# Reading a nanobody interface on a core-binding domain

The surface covered by this nanobody consisted of a short target helix and a loop on either side of it, one rich in proline and the other in arginine. The target was a core-binding (CB) domain-containing protein from Actinomycetes. Every structure and every effect on binding described here came from computation rather than experiment.

Target sequence: MSRDDVAAAQGALLRAVLAGADVPPGFDPEVVRVEAAALLGKRRRIVRDIDPETADALGDRFAELFAEYARGNPRRSGSRFREDAAAFAEWAVEHGHLPRARRRWWRKER

Starting nanobody: DVQLVESGGGVVQPGGSLRLSCVASGYPVFFLIVGWYRQAPGKEREKVAHIYPTGLIEYADSAKGRFTISRDESKNTVYLQMNSLRPEDTAAYYCRAIELFSLDDYWGQGTLVTVSS

Here is the predicted structure of the unmutated complex.
Amino acid sequence: MSRDDVAAAQGALLRAVLAGADVPPGFDPEVVRVEAAALLGKRRRIVRDIDPETADALGDRFAELFAEYARGNPRRSGSRFREDAAAFAEWAVEHGHLPRARRRWWRKER
Amino acid sequence: DVQLVESGGGVVQPGGSLRLSCVASGYPVFFLIVGWYRQAPGKEREKVAHIYPTGLIEYADSAKGRFTISRDESKNTVYLQMNSLRPEDTAAYYCRAIELFSLDDYWGQGTLVTVSS
């Protein structure tokens, strides 16, 4: 897959992530989309690094499901990425993408 | 919730300088699009400058070469340095922030800049 093919696929995913919201007036829609894409990618990579088992369990669906989670769960001030990884895992359990037993074991030890 | 508080406005003579500050609380400024807007009496609010999370900066044509937007993450603050001020720069200046994933849009209360002799 060429760099152009990868960029096109990432662009399509990010348009889907942002499809339900208008870009606020006074901002360049293309720049906002690129910035949103970069931030989503960074956030996803950090979550994968913190909890690779959840990412691996979701396989090819990880990127799409994380984008869905992130759209409804924006980063908040003072939150840590470890909390974000835990919230994503719980979100995935609540939405039927992961078994609950894995979540309970990990959360109780931390 | 993001809260924005502007400061640094005042009265200056033409050719003078001012530095506006926008202190953000409730969210790290590094994850926000932050911009300065201004509204002169009887006119529509207009963009002055934006700084994006990746560090990309945009200026309105009226600001290029005279104004500089910058960000200090340790103070969670965005600045607008305004040099070579002109009477037409007289306006209320507003800080605006947008969180990209929620698209929540936040405005400060504004700070007044008056450029007159």

Residues are numbered sequentially along each chain, not by an antibody scheme. In the starting model, binder I33, H50, Y52, R96 and I98 gathered around target F27 in the proline-rich loop. Binder T54 hydrogen-bonded to target E35 on the helix, while binder F31, L100 and F101 lay against target L39. Binder G26 and Y27 met the arginine-rich loop, target R75 to S77.

Each variant was built on the best design so far, called the incumbent, and compared with it.

## 1. Y27→K

With Y27→K included, the binder was predicted to underperform the incumbent by a wide margin. In CDR1, the tyrosine had rested against target R75, R76 and S77, whereas the variant could not be placed reliably. Lysine probably suited this spot poorly because it removed a flat ring and brought positive charge toward the arginines.

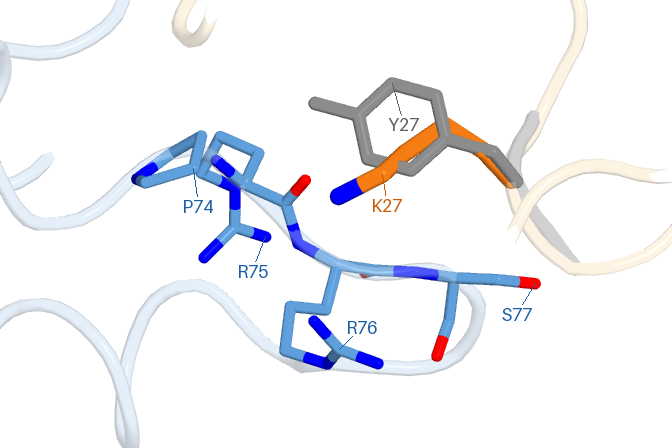
Y27→K overlaid on the earlier pose near target P74, R75, R76 and S77, with the old side chain gray, the new one orange and target residues blue. These views use one predicted model apiece and draw its polar contacts as dashes; the text goes by what most predictions agree on, which may be fewer bonds.

## 2. F30→L and L103→D

Together, F30→L and L103→D amounted to a downgrade in predicted binding. Binder F30 in CDR1 had only grazed target K42, while L103 in CDR3 had lain against target A21 and P24. No dependable pose emerged. A carboxylate on that nonpolar patch may have been costly, but the substitutions were not tested separately.

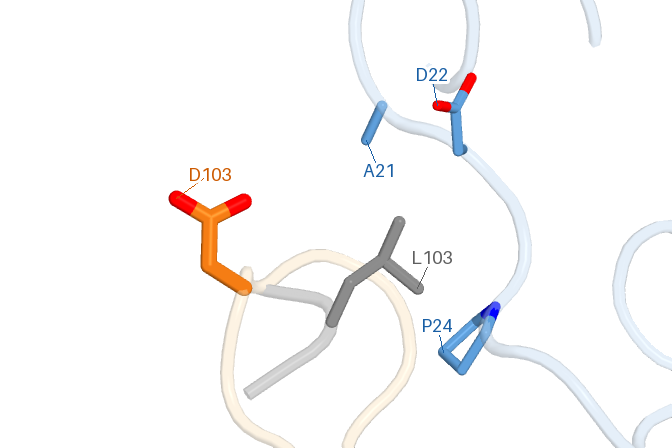
L103→D superimposed on the earlier pose beside target A21, D22 and P24.

## 3. F31→L and I98→W

The variant with F31→L and I98→W fell below the incumbent in modelled binding, and its placement was uncertain. Binder F31 in CDR1 had contacted target L39 and F81, and I98 in CDR3 had fitted against target P24 and F27. Tryptophan might have crowded that shared site, although either substitution could have been responsible.

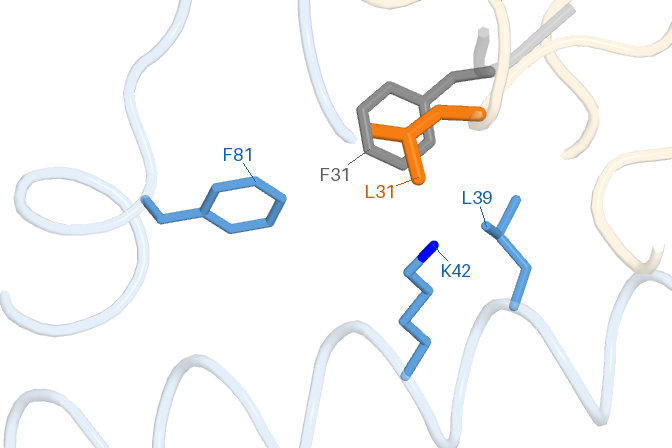
F31→L with target L39, K42 and F81.

## 4. L100→I

As long as L100→I was present, the binder was expected to do far worse than the incumbent. The CDR3 leucine had lain along target E35, A36 and L39, and the variant had no trustworthy pose. Isoleucine is the same size but branches next to the backbone, which may have spoiled the loop's shape or its fit against the helix.

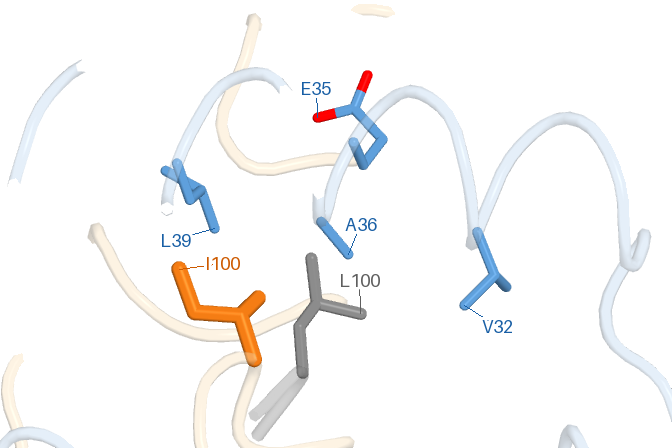
L100→I laid onto the earlier pose at target V32, E35, A36 and L39.

## 5. I33→Q

I33→Q was a severe downgrade to predicted binding. This CDR1 isoleucine had formed part of the wall around target F27, and with glutamine the binding geometry was unresolved. An amide needs hydrogen-bond partners when it leaves water, and a phenyl ring would have offered little compensation.

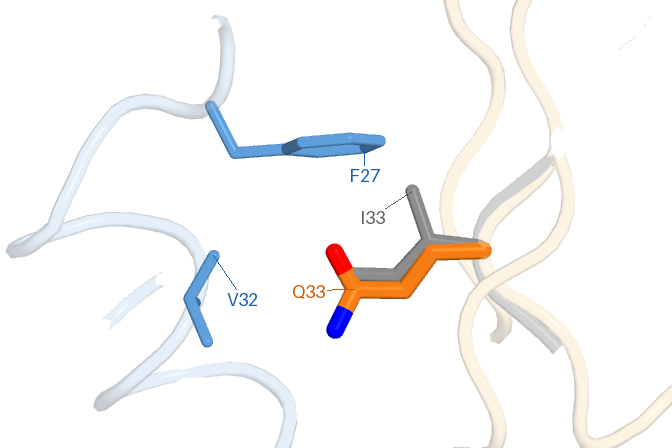
I33→Q overlaid on the earlier pose near target F27 and V32.

## 6. Y52→G and S102→A

The variant combining Y52→G and S102→A trailed the incumbent badly in computed binding and gave no convincing pose. Binder Y52 in CDR2 had spanned target F27, V31 and E35, while S102 in CDR3 had merely brushed target P74. Deleting the ring seemed the likelier cause, though the pairing left that unproven.

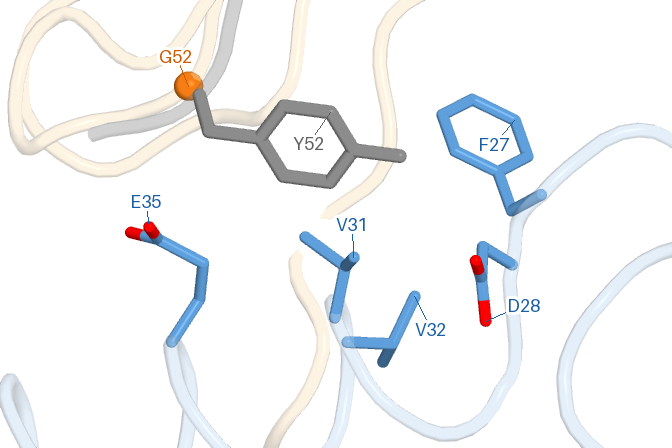
Y52→G superimposed on the earlier pose with target F27, V31, V32 and E35.

## 7. F101→D

With F101→D, the binder was predicted to track the incumbent closely, and the substitution was not kept. The CDR3 phenylalanine had covered target L39 and L40. Aspartate instead lay against target R75 and hydrogen-bonded to its backbone. The new polar contact apparently made up for the lost hydrophobic packing.

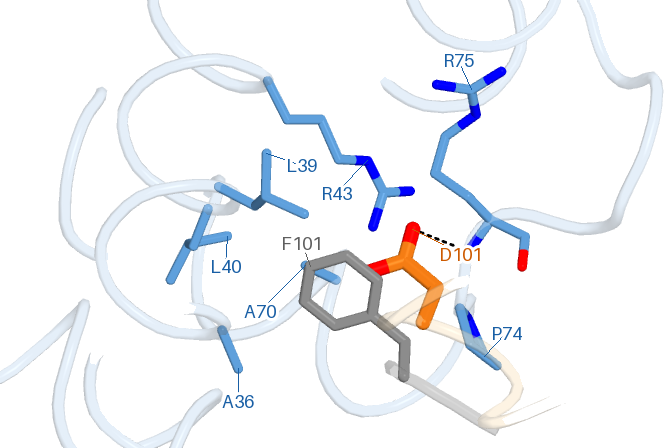
F101→D among target L39, L40, P74 and R75.

## 8. R96→N

R96→N counted as a major downgrade to modelled binding. The CDR3 arginine had hydrogen-bonded to the backbone of target P25 while lying against target F27. The variant's position could not be established, but asparagine was probably too short to do both jobs.

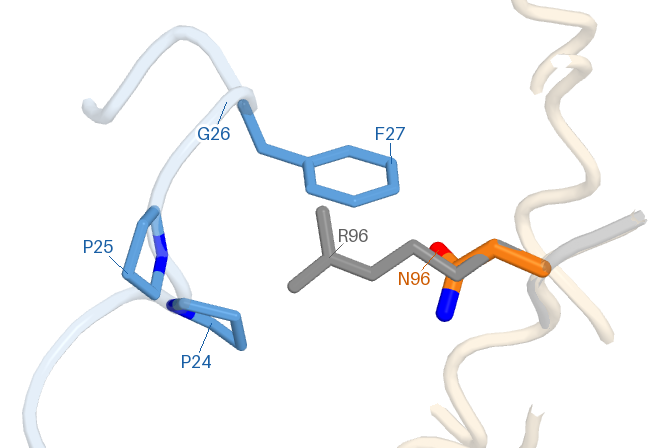
R96→N laid onto the earlier pose beside target P24, P25, G26 and F27.

## 9. L56→V

The L56→V variant's predicted binding was weaker than the incumbent's, and its pose was doubtful. Binder L56 in CDR2 had only skimmed target V31 and E35, so the contacts did not readily explain the loss.

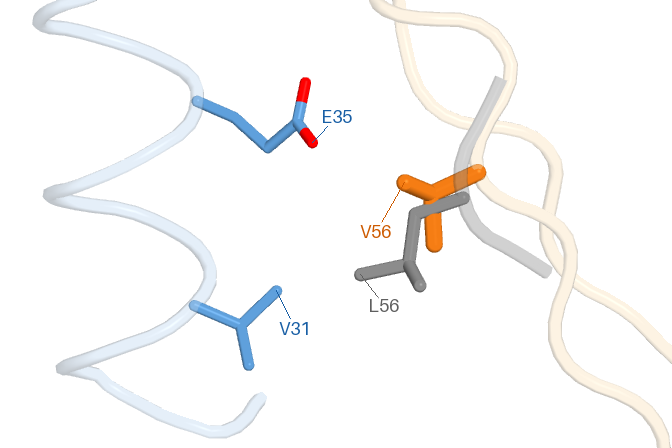
L56→V with target V31 and E35.

## 10. F31→D

With F31→D included, the binder was predicted to outbind the incumbent, and this variant took its place. Phenylalanine had packed against target L39 and F81. Aspartate gave up F81, stayed in touch with L39 and formed a salt bridge with target R75. Where the helix met the basic loop, complementary charge seemed to be worth more than aromatic bulk.

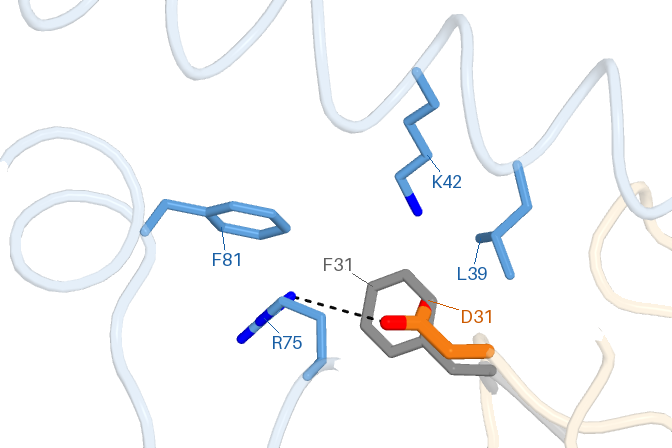
F31→D near target L39, K42, R75 and F81.

## 11. F101→W

F101→W was neutral for computed binding and was set aside. In the new incumbent, binder F101 touched target A36, L39 and L40. Tryptophan retained L40 and reached target A70 but left A36 and L39. The larger ring seemed to relocate the packing without improving it.

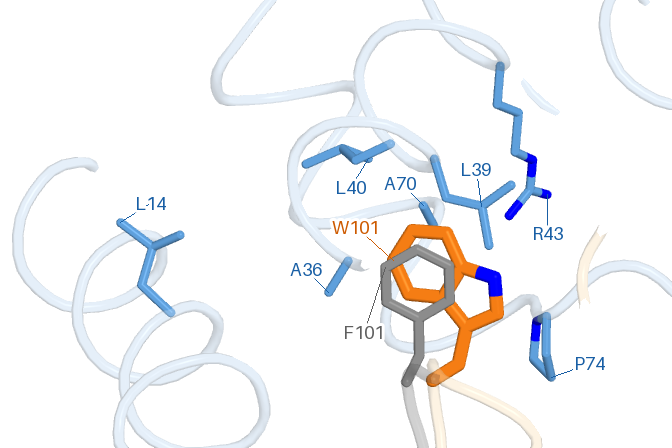
F101→W among target A36, L39, L40 and A70.

## 12. Y52→K

The Y52→K variant's modelled binding fell far short of the incumbent's. Lysine still reached target V31 and E35 but lost the tyrosine's contact with target F27, and it formed no salt bridge with E35. A flexible, charged chain was probably a poor replacement for a broad ring, in keeping with the earlier glycine variant.

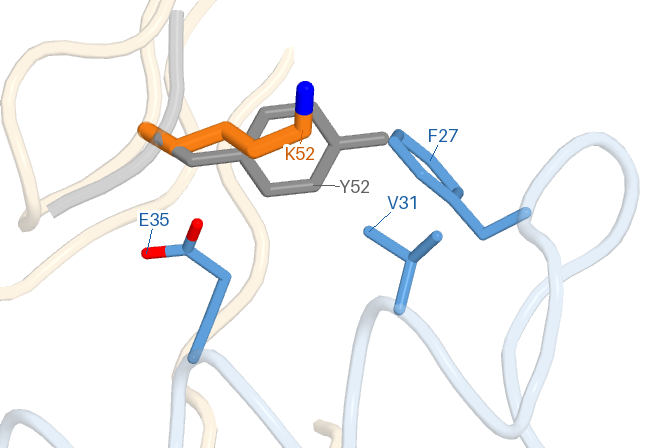
Y52→K with target F27, V31 and E35.

## 13. I98→L and F101→M

Carrying both I98→L and F101→M, the binder was expected to outbind the incumbent, and both substitutions went forward. Binder L98 preserved the packing on target P24 and F27 and extended it to target V32. Binder M101 kept target A36 but released L39 and L40.

Elsewhere, binder Y27 lost its contact with target R75, binder D31 its salt bridge to that arginine, and binder L100 its contact with target L39. A better fit at position 98 may have outweighed these losses, but neither substitution was tested alone.

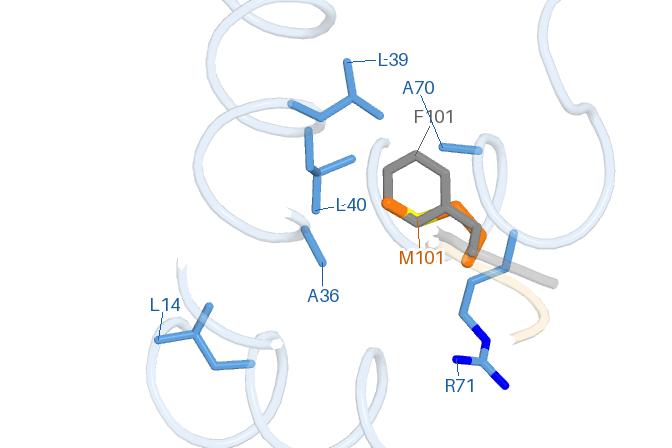
F101→M near target A36, L39, L40, A70 and R71.

## 14. P53→R and M101→Q

P53→R with M101→Q was a downgrade to predicted binding. In CDR2, proline had lightly touched target E35 and L39, and arginine packed on L39. Binder Q101 traded methionine's packing on target A36 for a hydrogen bond to its backbone.

Binder L100 regained target L39, but binder P28 left target R76, and binder E58 came close to the like-charged target D28. That repulsion or the loss of proline's rigidity could have contributed.

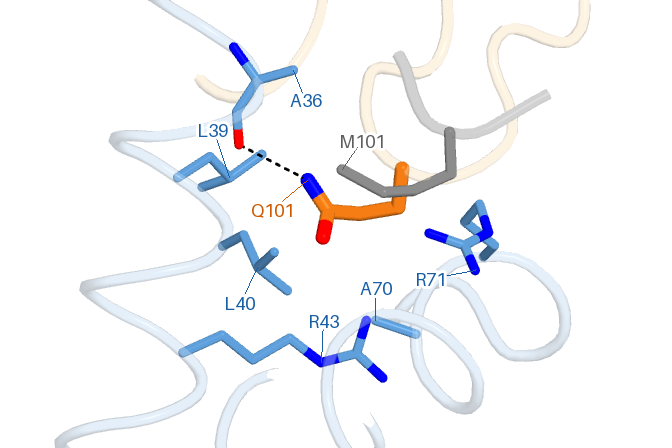
M101→Q with target A36, L39, L40 and R71.

## 15. L56→I and L98→I

The variant with L56→I and L98→I underperformed the incumbent in computed binding. Binder I56 grazed target E35 but no longer V31, and I98 held target P24 and F27 while losing V32. Binder Y52 gained contact with target F27 and binder L100 with target L39, whereas binder P28 lost target R76 and S77.

The result fitted a preference for leucine at 98. However, valine at 56 had also fared worse, so branching near the backbone there was another possible cause.

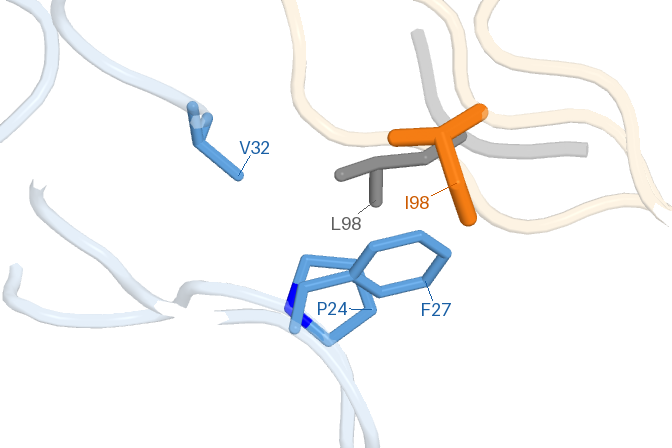
L98→I beside target P24, F27 and V32.

## 16. P28→A

With P28→A in place, the binder was predicted to outbind the incumbent by a large margin, and the substitution was adopted. The CDR1 proline had rested on target R75, R76 and S77, whereas alanine made a backbone-to-backbone hydrogen bond with R75. Binder D31 recovered its salt bridge to R75 and packed against it, and the binder's framework residue N76 reached target S77.

Proline has no backbone NH and restricts a loop's shape. Replacing it plausibly freed a hydrogen-bond donor and let CDR1 settle against the target.

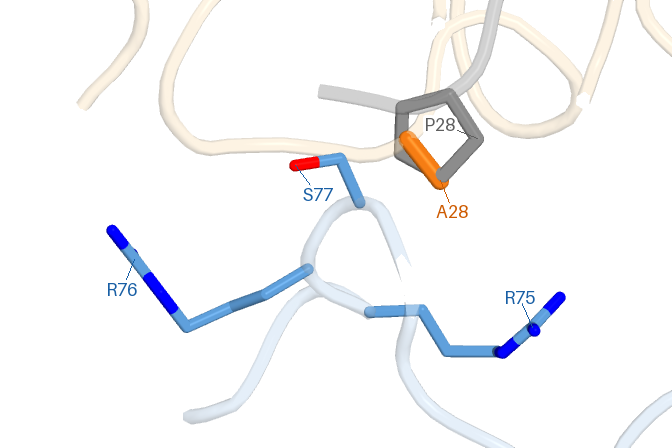
P28→A with target R75, R76 and S77.

## 17. L56→K and L100→M

L56→K and L100→M were jointly neutral for modelled binding, so neither was retained. Binder K56 packed on target V31, which leucine had only skimmed. Binder M100 kept target E35 and A36 and added L39, and binder P53 settled against target E35. Unlike isoleucine, methionine does not branch near the backbone, which may explain its apparent tolerance at 100, although opposing effects could have cancelled.

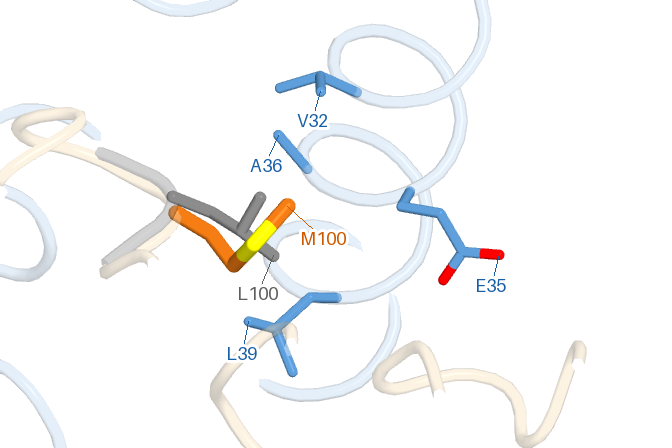
L100→M along target V32, E35, A36 and L39.

## 18. A28→P and Y52→F

The variant with A28→P and Y52→F lagged behind the incumbent in predicted binding. Binder F52 contacted target V31 and E35 just as tyrosine had. Binder P28 lay against target R76 and S77 but lacked the backbone bond to R75.

Binder Y27 gained target R76 and binder L103 gained target A21, while binder D31, N76 and E99 lost packing on target R75, S77 and P74, respectively. Proline was the likelier cause, given the previous gain from removing it, but the missing tyrosine hydroxyl could also have mattered.

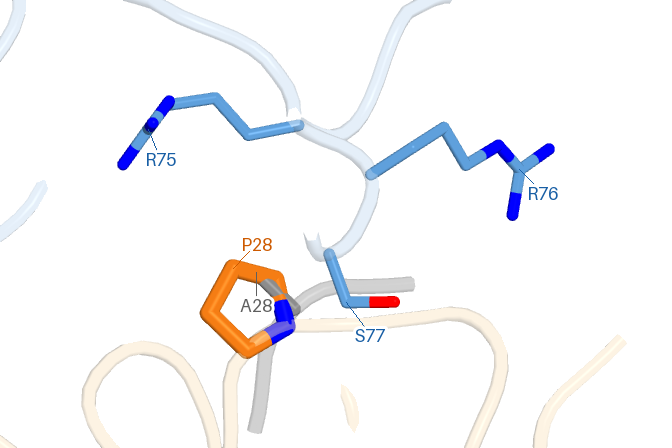
A28→P beside target R75, R76 and S77.

## 19. L103→F

With L103→F, the binder was expected to match the incumbent closely, and leucine stayed. It had touched target V23, and phenylalanine added target G20 and V32. Binder L98 lost V32 at the same time, so the ring seemed partly to take over a neighbor's contact.

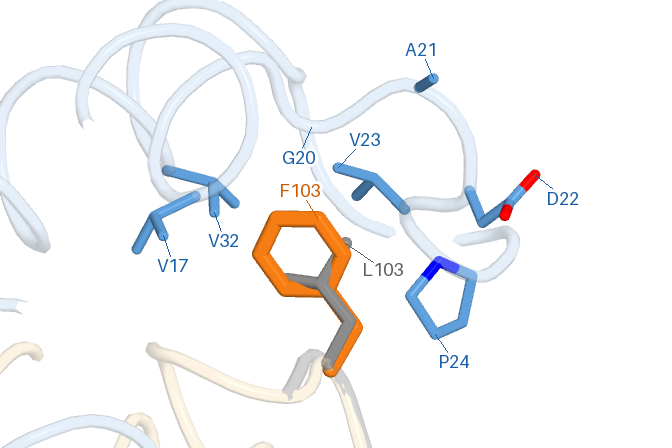
L103→F among target G20, V23, P24 and V32.

## The resulting design

The best design was variant 16, which carried P28→A, F31→D, I98→L and F101→M. It had a confidently modelled interface and far better predicted binding than the starting nanobody.

Final nanobody: DVQLVESGGGVVQPGGSLRLSCVASGYAVFDLIVGWYRQAPGKEREKVAHIYPTGLIEYADSAKGRFTISRDESKNTVYLQMNSLRPEDTAAYYCRALELMSLDDYWGQGTLVTVSS

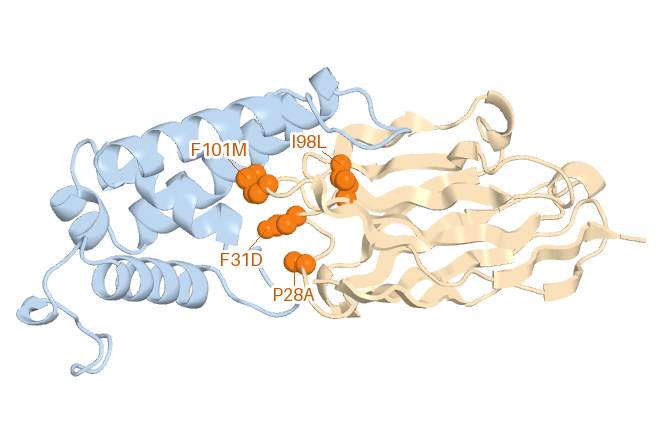
The final complex, with the target pale blue, the binder pale orange and side chains that differ from the start shown as orange spheres.

## What the predictions favor on this target

Around target F27 and P24, the predictions favored close, largely nonpolar packing from binder I33, H50 and, on paired evidence, L98. Binder R96 added a long reach to the backbone of target P25. Along the target helix, they favored an aromatic ring at binder 52 and leucine, or possibly methionine, at 100. Binder T54 hydrogen-bonded to target E35 in both the starting and final models but was never varied.

At the target's arginine-rich loop, the preferred combination was tyrosine at binder 27, alanine at 28 for a backbone bond to target R75, and aspartate at 31 to pair with that arginine's charge. Binder 101 was permissive, and extra bulk there or at 103 brought no predicted gain.

The choices to avoid were lysine at binder 27 or 52, proline at 28, glutamine at 33, asparagine at 96, valine at 56 and isoleucine at 100. Glycine at 52, arginine at 53, tryptophan at 98 and aspartate at 103 were also suspect, though each appeared only alongside another substitution.